The target was a bacterial endonuclease: MHSYFVYIVSSRSRNLYTGVTNDLERRISQHKRGLVPGFTKHYRIHRLVYYEEFGDVRAAIEREKQVKHWNRQKRLALIEAQNPTWKDLTEFLFPKFKRTD

The starting binder was a nanobody: QVQLVESGGGVVQAGGSLRLSCAASGSLSNYGLLAWYRQAPGNVRRLVAAILSRTGTANYEDSVRGRFTISRDNAENTVSLQMNSLKPEDTAIYYCNVMGGRGGSGPPESSWGQGTQVTVSS

This is the structural model for those sequences.
């Protein structure tokens, strides 16, 4: 069984990026280390604020496309429905990430 | 859409204990992260504890670490919050919720329950 994840990462100023991956821990680690080229590296967007899990890769890709086409307000509402304080979920999901400054 | 019902709140003296329970209408195994939140008067709802469904690993906000314990009972399909050494600043409405569900059209629509009031008097 394979898992696929649609996720949203945020900067501290709430600039957002939506992505899809089959390995959420590795992808978030890459974001935090600045190893994902492009937009998120440039704007230091690496705080995991939302995710969804899928068993089907096509469903995950379609969901990522859908969310990417949403306006900012709709993406904020998606995040805030279950993460109203914009907590970085990384340490809750992946215990080896320590909470640090 | 999962429905969540919180229970176990009440009024206790500072230093006391309460155990909160969250019952779910659907399988909590469908969600990667189960969590307790609280909302003090005039404030936003804040995450206080979370537990991974798959491993049972728990994490806590600093203000409750060492005093609160989140746990899951797969047989009862519940998640609980044991609250010890309660302080007046723990006074809030407590809510449970879930994250990381199997994908589709977005998060559970307004899945928040009524919550359960915890009042800690000094």
């Amino acid at each position: 069984m394979h898992s696929y994840f649609v996720y949203i990462v945020s900067s501290r100023s709430r600039n957002l990026y939506t992505g899809v991956t089959n390995d959420l821990e590795r992808r978030i680690s890459q974001h935090k280390r600045g190893l994902v080229p492009g937009f998120t590296k440039h704007y230091r967007i690496h705080r995991l604020v939302y995710y969804e899990e899928f068993g089907d890769v096509r469903a995950a890709i379609e969901r990522e496309k859908q969310v990417k086409h949403w306006n900012r307000q709709k993406r904020l509402a998606l995040i805030e429905a279950q993460n109203p304080t914009w907590k970085d979920l990384t340490e809750f999901l992946f215990p080896k990430f320590k909470r640090t400054d | 859409q999962v429905q969540l019902v919180e229970s176990g709140g009440g009024v206790v003296q500072a230093g006391g204990s309460l155990r909160l329970s969250c019952a779910a209408s659907g399988s909590l195994s469908n969600y990667g992260l189960l969590a307790w939140y609280r909302q003090a008067p005039g404030n936003v709802r804040r995450l206080v504890a979370a537990i991974l469904s798959r491993t049972g690993t728990a994490n806590y906000e600093d203000s409750v670490r060492g005093r609160f314990t989140i746990s899951r009972d797969n047989a009862e399909n519940t998640v609980s919050l044991q609250m010890n050494s309660l302080k007046p600043e723990d006074t809030a409405i407590y809510y449970c919720n879930v994250m990381g569900g199997r994908g589709g059209s977005g998060p559970p629509e307004s899945s928040w329950g009524q919550g359960t009031q915890v009042t800690v008097s000094s």

The site on the target ran from a strand (Tyr51 to Phe54) to the helices and loops between Ala81 and Arg99, where aromatic and aliphatic residues lay among charged ones. Nothing was assayed: all structures and effects on binding are a model's predictions. Residues are numbered sequentially, not by an antibody scheme. Each variant was made from, and compared with, the best design so far, called the template.

## Position 33 and CDR3

The binder bearing L33I+R102H+G104N+P108V was predicted to stick about as well as the template, which was retained. In CDR1, Ile33 kept leucine's contact with target Leu93 but not with Phe92. His102 hydrogen-bonded to target Glu53, which arginine had only grazed, while Val108 lost proline's contact with target Gln82. Gains and losses may have cancelled.

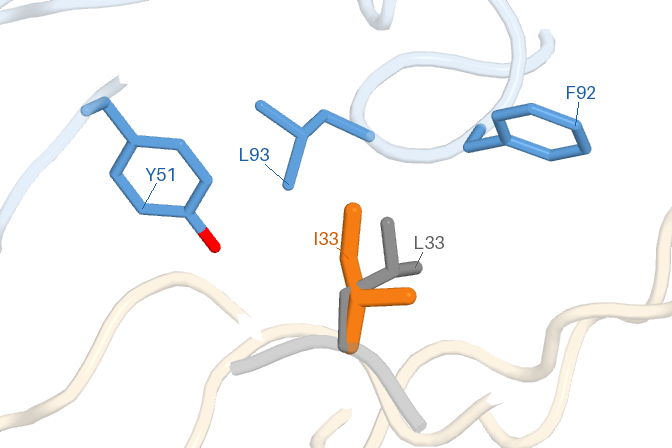
L33I, with the old side chain gray, the new one orange, and target Tyr51, Phe92 and Leu93 blue. Each close-up shows one of several predicted models, with close polar atoms joined by dashes; the description keeps to bonds found in a majority of the models.

## Positions 57 and 106

The T57Y+G106R variant was predicted to bind more strongly, and became the template. In CDR2, Thr57 had rested against target Pro95. Tyrosine spread across Phe92, Leu93, Phe94, Pro95 and Lys98 and hydrogen-bonded to the Glu91 backbone, its ring and hydroxyl suiting a nonpolar patch with a polar rim. Arg106 found no lasting partner, so tyrosine was the likelier contributor.

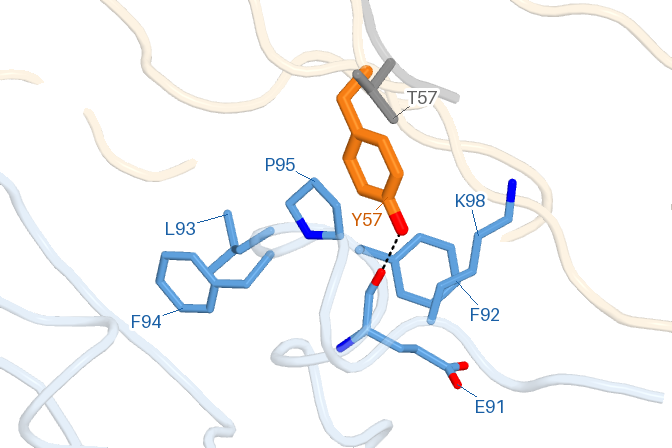
T57Y beside target Glu91 to Pro95 and Lys98.

## Positions 33, 59, 103 and 104

The L33T+N59Y+G103Y+G104D form was predicted to grip far less tightly. Thr33 gained a hydrogen bond to target Tyr51 but left Leu93. Binder residues 57 and 59 both lost their bonds to the target's Glu91 backbone, Tyr59 bonding to Lys87 instead. The backbone of residue 103 switched from target Glu53 to Gly55. The new bonds apparently did not compensate.

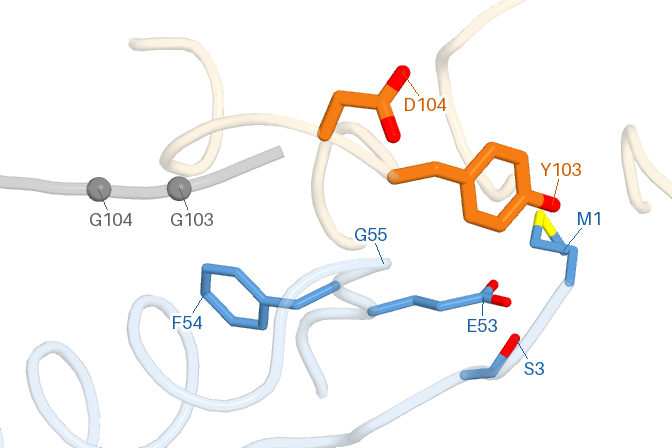
G103Y and G104D near target Glu53, Phe54 and Gly55, with the old binder laid onto the new pose.

## Positions 33, 52, 100 and 110

L33Q+L52V+G100D+S110G brought a large predicted impairment, and no reliable complex emerged. Both replaced leucines had touched target Leu93, and Gly100 had lain beside target Glu52 and Glu53. Lost nonpolar contact and charge repulsion were plausible but inseparable causes.

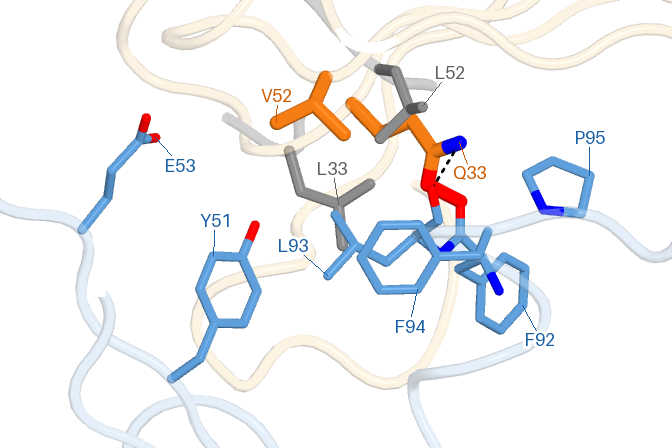
L33Q and L52V near target Tyr51, Phe92 and Leu93.

## Positions 32 and 52

The binder bearing G32I+L52Y was predicted to stick far worse and could not be placed with confidence. Gly32 had skimmed target Tyr51, and Leu52 had lain against target Leu93. Either larger residue might have crowded the interface.

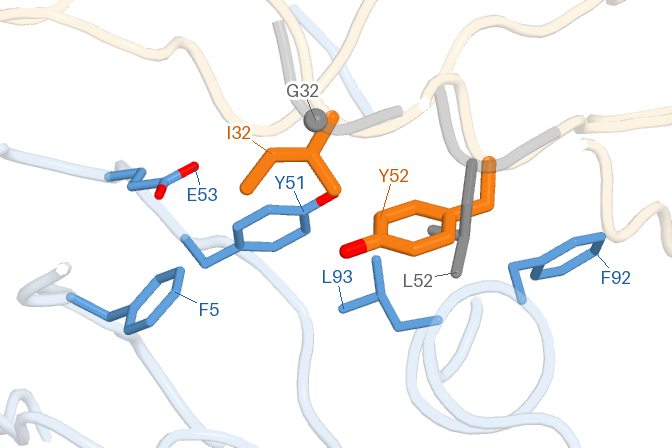
L52Y and G32I near target Tyr51, Phe92 and Leu93.

## Positions 58 and 103

The A58V+G103T variant was expected to bind much less strongly. Thr103 kept glycine's backbone bond to target Glu53, Val58 lost a faint contact with target Lys98, and neighboring Tyr57 lost its bond to target Glu91. Either β-branched residue could have strained its loop.

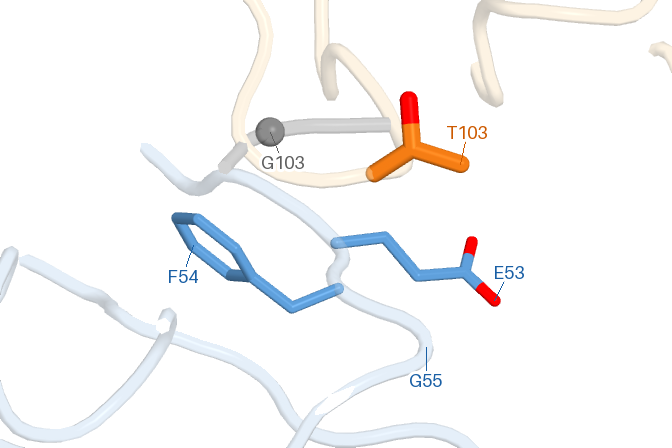
G103T beside target Glu53, Phe54 and Gly55.

## Position 57

The Y57S form was predicted to grip less tightly. Serine only brushed target Pro95, giving up tyrosine's broad packing and its bond to the Glu91 backbone. A hydroxyl apparently needed the ring's reach and surface to be useful here.

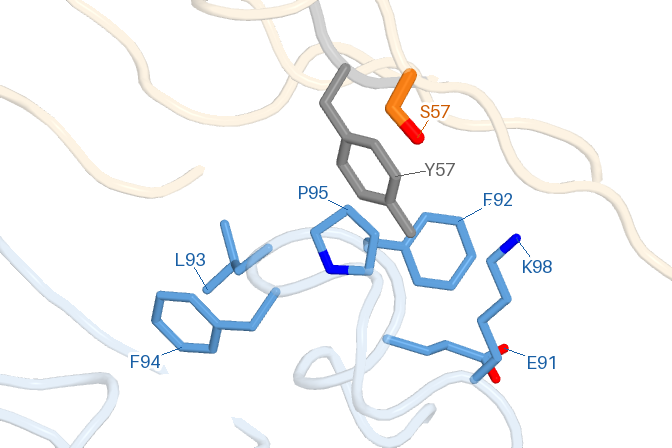
Y57S beside target Glu91 to Pro95 and Lys98.

## Positions 52, 57, 100 and 103

L52K+Y57H+G100R+G103E was modelled as a severe impairment, with no dependable binding geometry. It put a charge where leucine had met target Leu93, replaced the tyrosine, and charged both glycines beside target Glu53. No single mutation could be blamed.

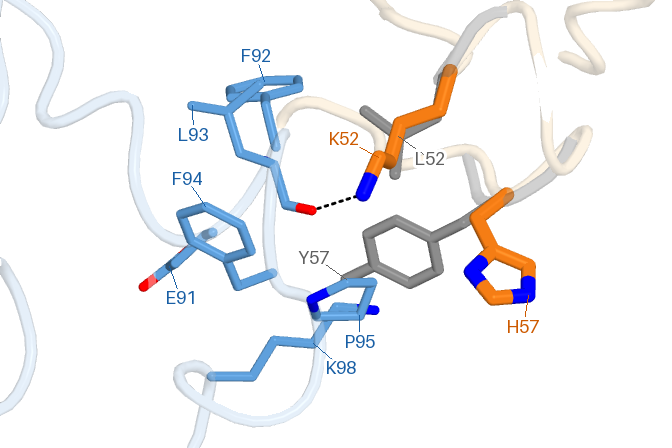
Y57H and L52K near target Glu91 to Pro95.

## Position 54

The binder bearing R54I was predicted to stick far worse, and its placement became uncertain. In this template Arg54, in CDR2, only grazed target Ser3 and Glu53, too little to explain the result. It had formed a salt bridge with Glu53 in the starting design, however, so its charge may have mattered.

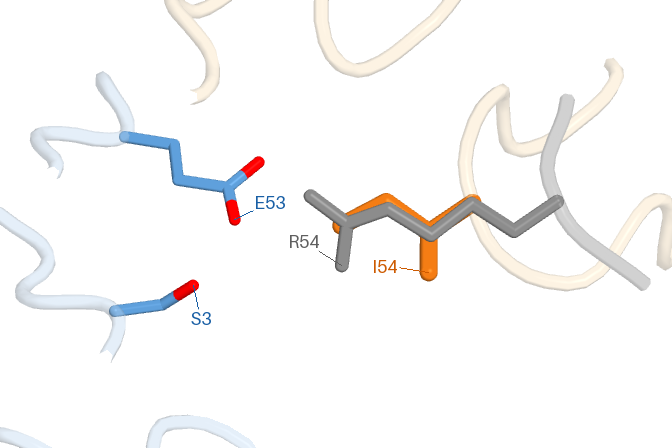
R54I near target Ser3 and Glu53.

## Position 98

The V98I variant was computed to bind more strongly, and became the template. Both residues made the same backbone hydrogen bond to target Gln82, so the contacts did not explain the gain. The extra carbon may have helped support the base of CDR3.

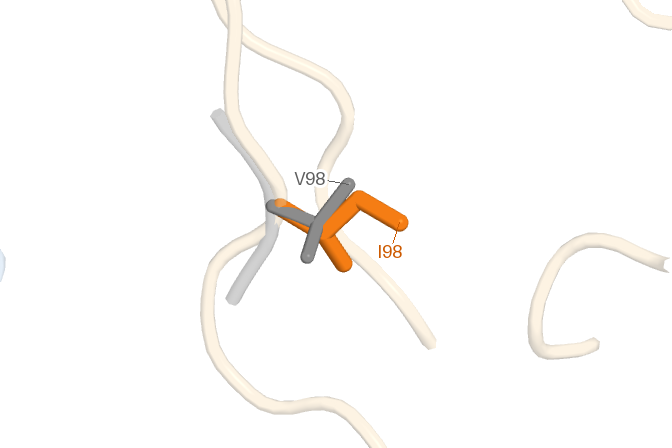
V98I, with no target residue close enough to be drawn.

## Position 52 and CDR3

The L52N+R106S+P107G+E109G form was predicted to grip more tightly, and was carried forward. Leu52 had by now only skimmed target Leu93, whereas asparagine lay against it and hydrogen-bonded to its backbone, a natural partner for an amide. The replaced CDR3 residues had made no lasting contacts. Elsewhere, binder Leu33 reached target Leu89, and binder Asn97 bonded to the target's Gln82 backbone. The four mutations were not separated.

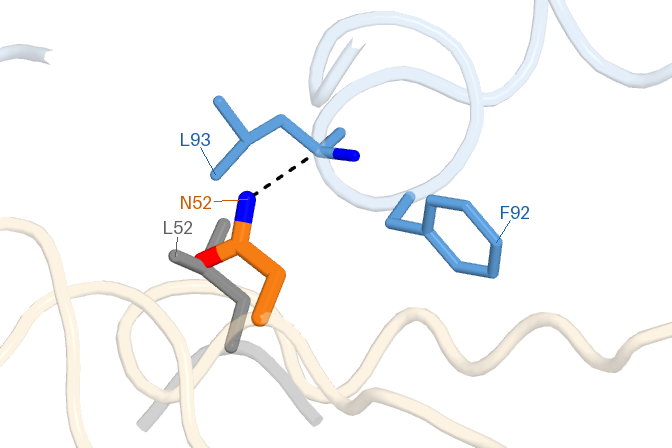
L52N beside target Phe92 and Leu93.

## Positions 98 and 110

I98A+S110T was a predicted impairment. Thr110 leaned on target Gln82 more than serine had, but Ala98 lost isoleucine's light contact with it, and binder Asn97 lost its bond there. This fitted a supporting role for bulk at 98, although threonine could also have been responsible.

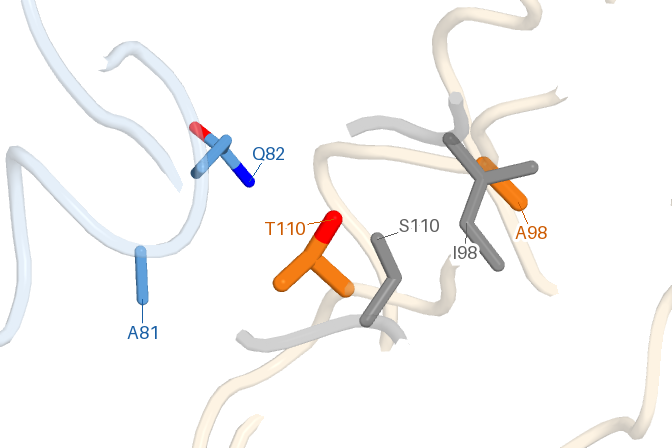
S110T and I98A near target Ala81 and Gln82.

## Position 54 again

The binder bearing R54L was predicted to stick far worse. Arginine formed a salt bridge with target Glu53 in this template, while leucine held no contact, and binder Asn52 and Asn97 lost contacts too. Two aliphatic replacements had now fared badly, suggesting that this acidic spot favored a long, positive side chain.

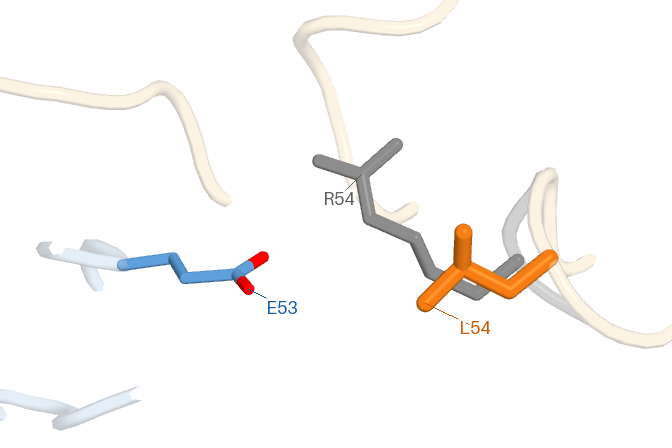
R54L near target Glu53.

## Positions 50 and 100

The A50K+G100L variant was expected to bind much less strongly, and gave no trustworthy complex. Ala50 had sat against target Phe92, where a long, charged lysine would likely be hard to bury. Leucine may equally have been too large for Gly100's place near target Tyr51, Glu53 and Gln82.

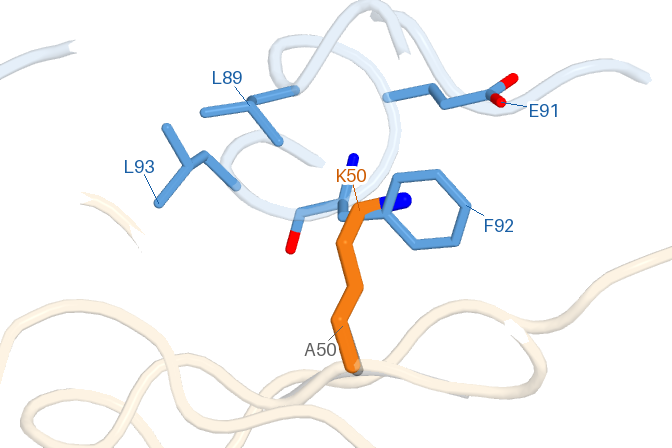
A50K near target Leu89 and Glu91 to Leu93, with the variant laid onto the earlier design's pose.

## Position 103

The G103A form was predicted to grip less tightly. Alanine kept the backbone bond to target Glu53 and added contact with Phe54, but binder Asn52 lost its packing against target Leu93, and binder Asn97 its bond to target Gln82. Even a methyl group may have disturbed a loop shape that glycine allowed.

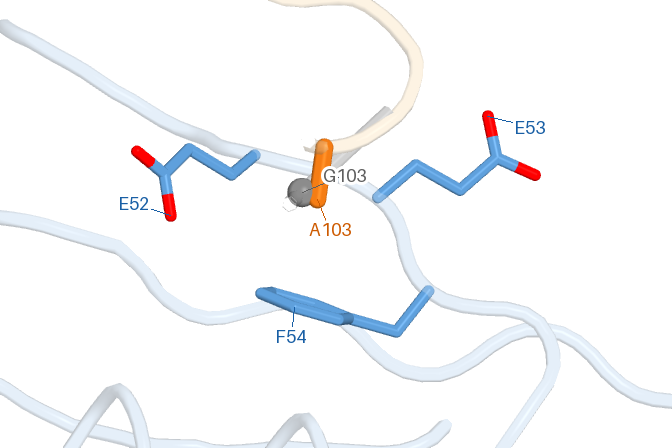
G103A beside target Glu52, Glu53 and Phe54.

## Position 57 again

Y57S, on the newer template, was modelled as a large impairment. Serine and the backbone of binder Ala58 both hydrogen-bonded to target Lys98, but the Glu91 bond and the packing from Phe92 to Pro95 disappeared. Bonds to a flexible lysine seemed a poor exchange for that coverage.

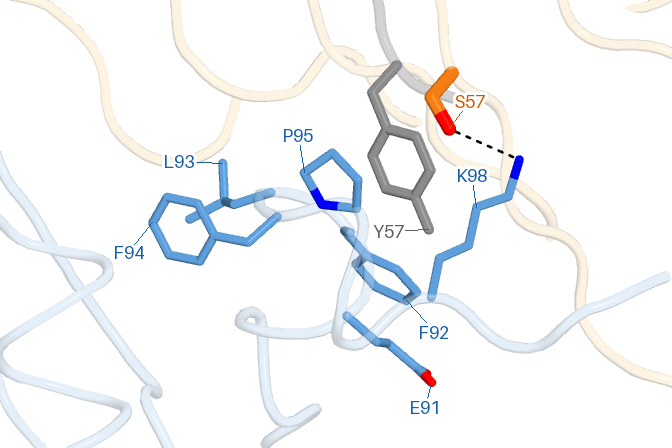
Y57S on the newer template, beside target Glu91 to Pro95 and Lys98.

## Position 110

The binder bearing S110Q was predicted to stick worse. Glutamine, like serine, only brushed target Gln82, while binder Asn52 lost its packing against target Leu93. The local contacts offered no clear explanation.

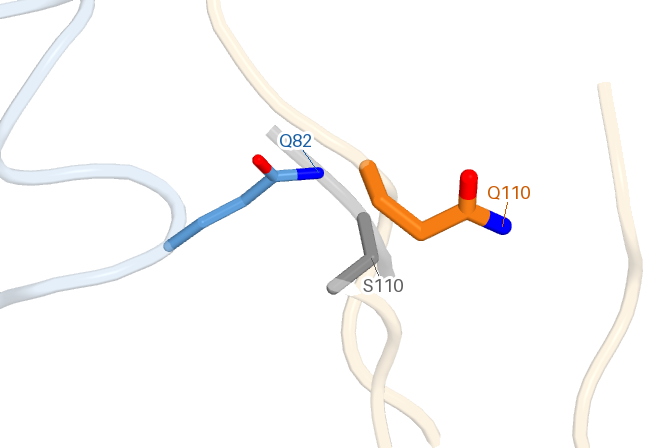
S110Q near target Gln82.

## Another side chain at 57

The Y57I variant was computed to bind much less strongly. Isoleucine reached only target Pro95, and binder Asn52 lost both its bond and its packing at target Leu93. Hydrophobicity alone apparently could not replace tyrosine's flat ring and hydroxyl.

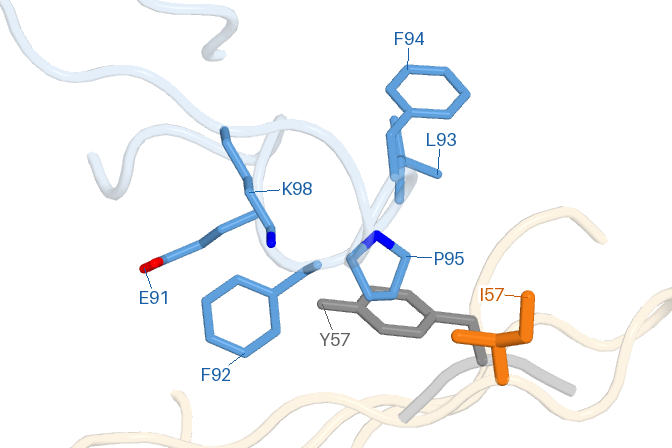
Y57I beside target Glu91 to Pro95 and Lys98.

## What the predictions favored

The best design carried L52N+T57Y+V98I+G106S+P107G+E109G relative to the start. It was predicted to bind far better than the starting nanobody, with moderate confidence in the modelled interface.

Its sequence was: QVQLVESGGGVVQAGGSLRLSCAASGSLSNYGLLAWYRQAPGNVRRLVAAINSRTGYANYEDSVRGRFTISRDNAENTVSLQMNSLKPEDTAIYYCNIMGGRGGSSGPGSSWGQGTQVTVSS

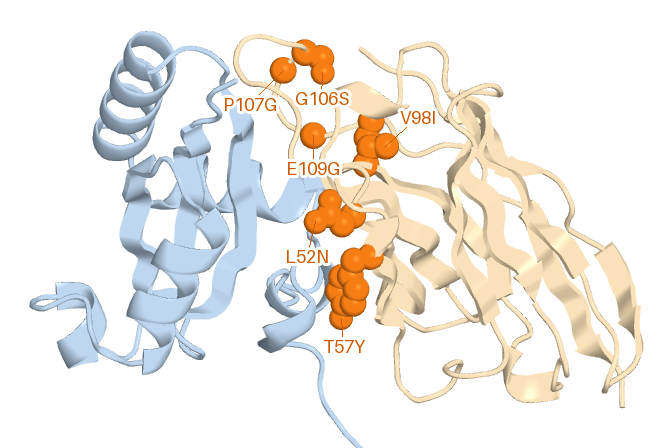
The final complex, with the target pale blue, the binder pale orange, and side chains differing from the start as orange spheres.

The predictions favored covering the target's nonpolar patch around Phe92 and Leu93 while bonding to its backbone. Binder Tyr57 did both and outperformed serine and isoleucine. Leu33, Leu47 and Ala50 added nonpolar contact, and Asn52 and Asn59 supplied backbone-binding amides, though none of these was tested alone.

At target Glu53, the predictions favored the positive charge of binder Arg54, joined in the final model by Arg102, and backbone pairing through Gly101 and Gly103. Near target Gln82 they favored isoleucine at binder position 98 and serine at 110, with Asn97 and Met99 making the direct contacts. Framework residues Glu61 and Asp62 added salt bridges to target Lys87 and Arg99.

The changes to avoid were small or aliphatic residues at 57, aliphatic residues at 54, and even a small side chain at 103. Replacing Gly100 or adding lysine at 50 or 52 also looked risky, but that evidence came only from combined mutations.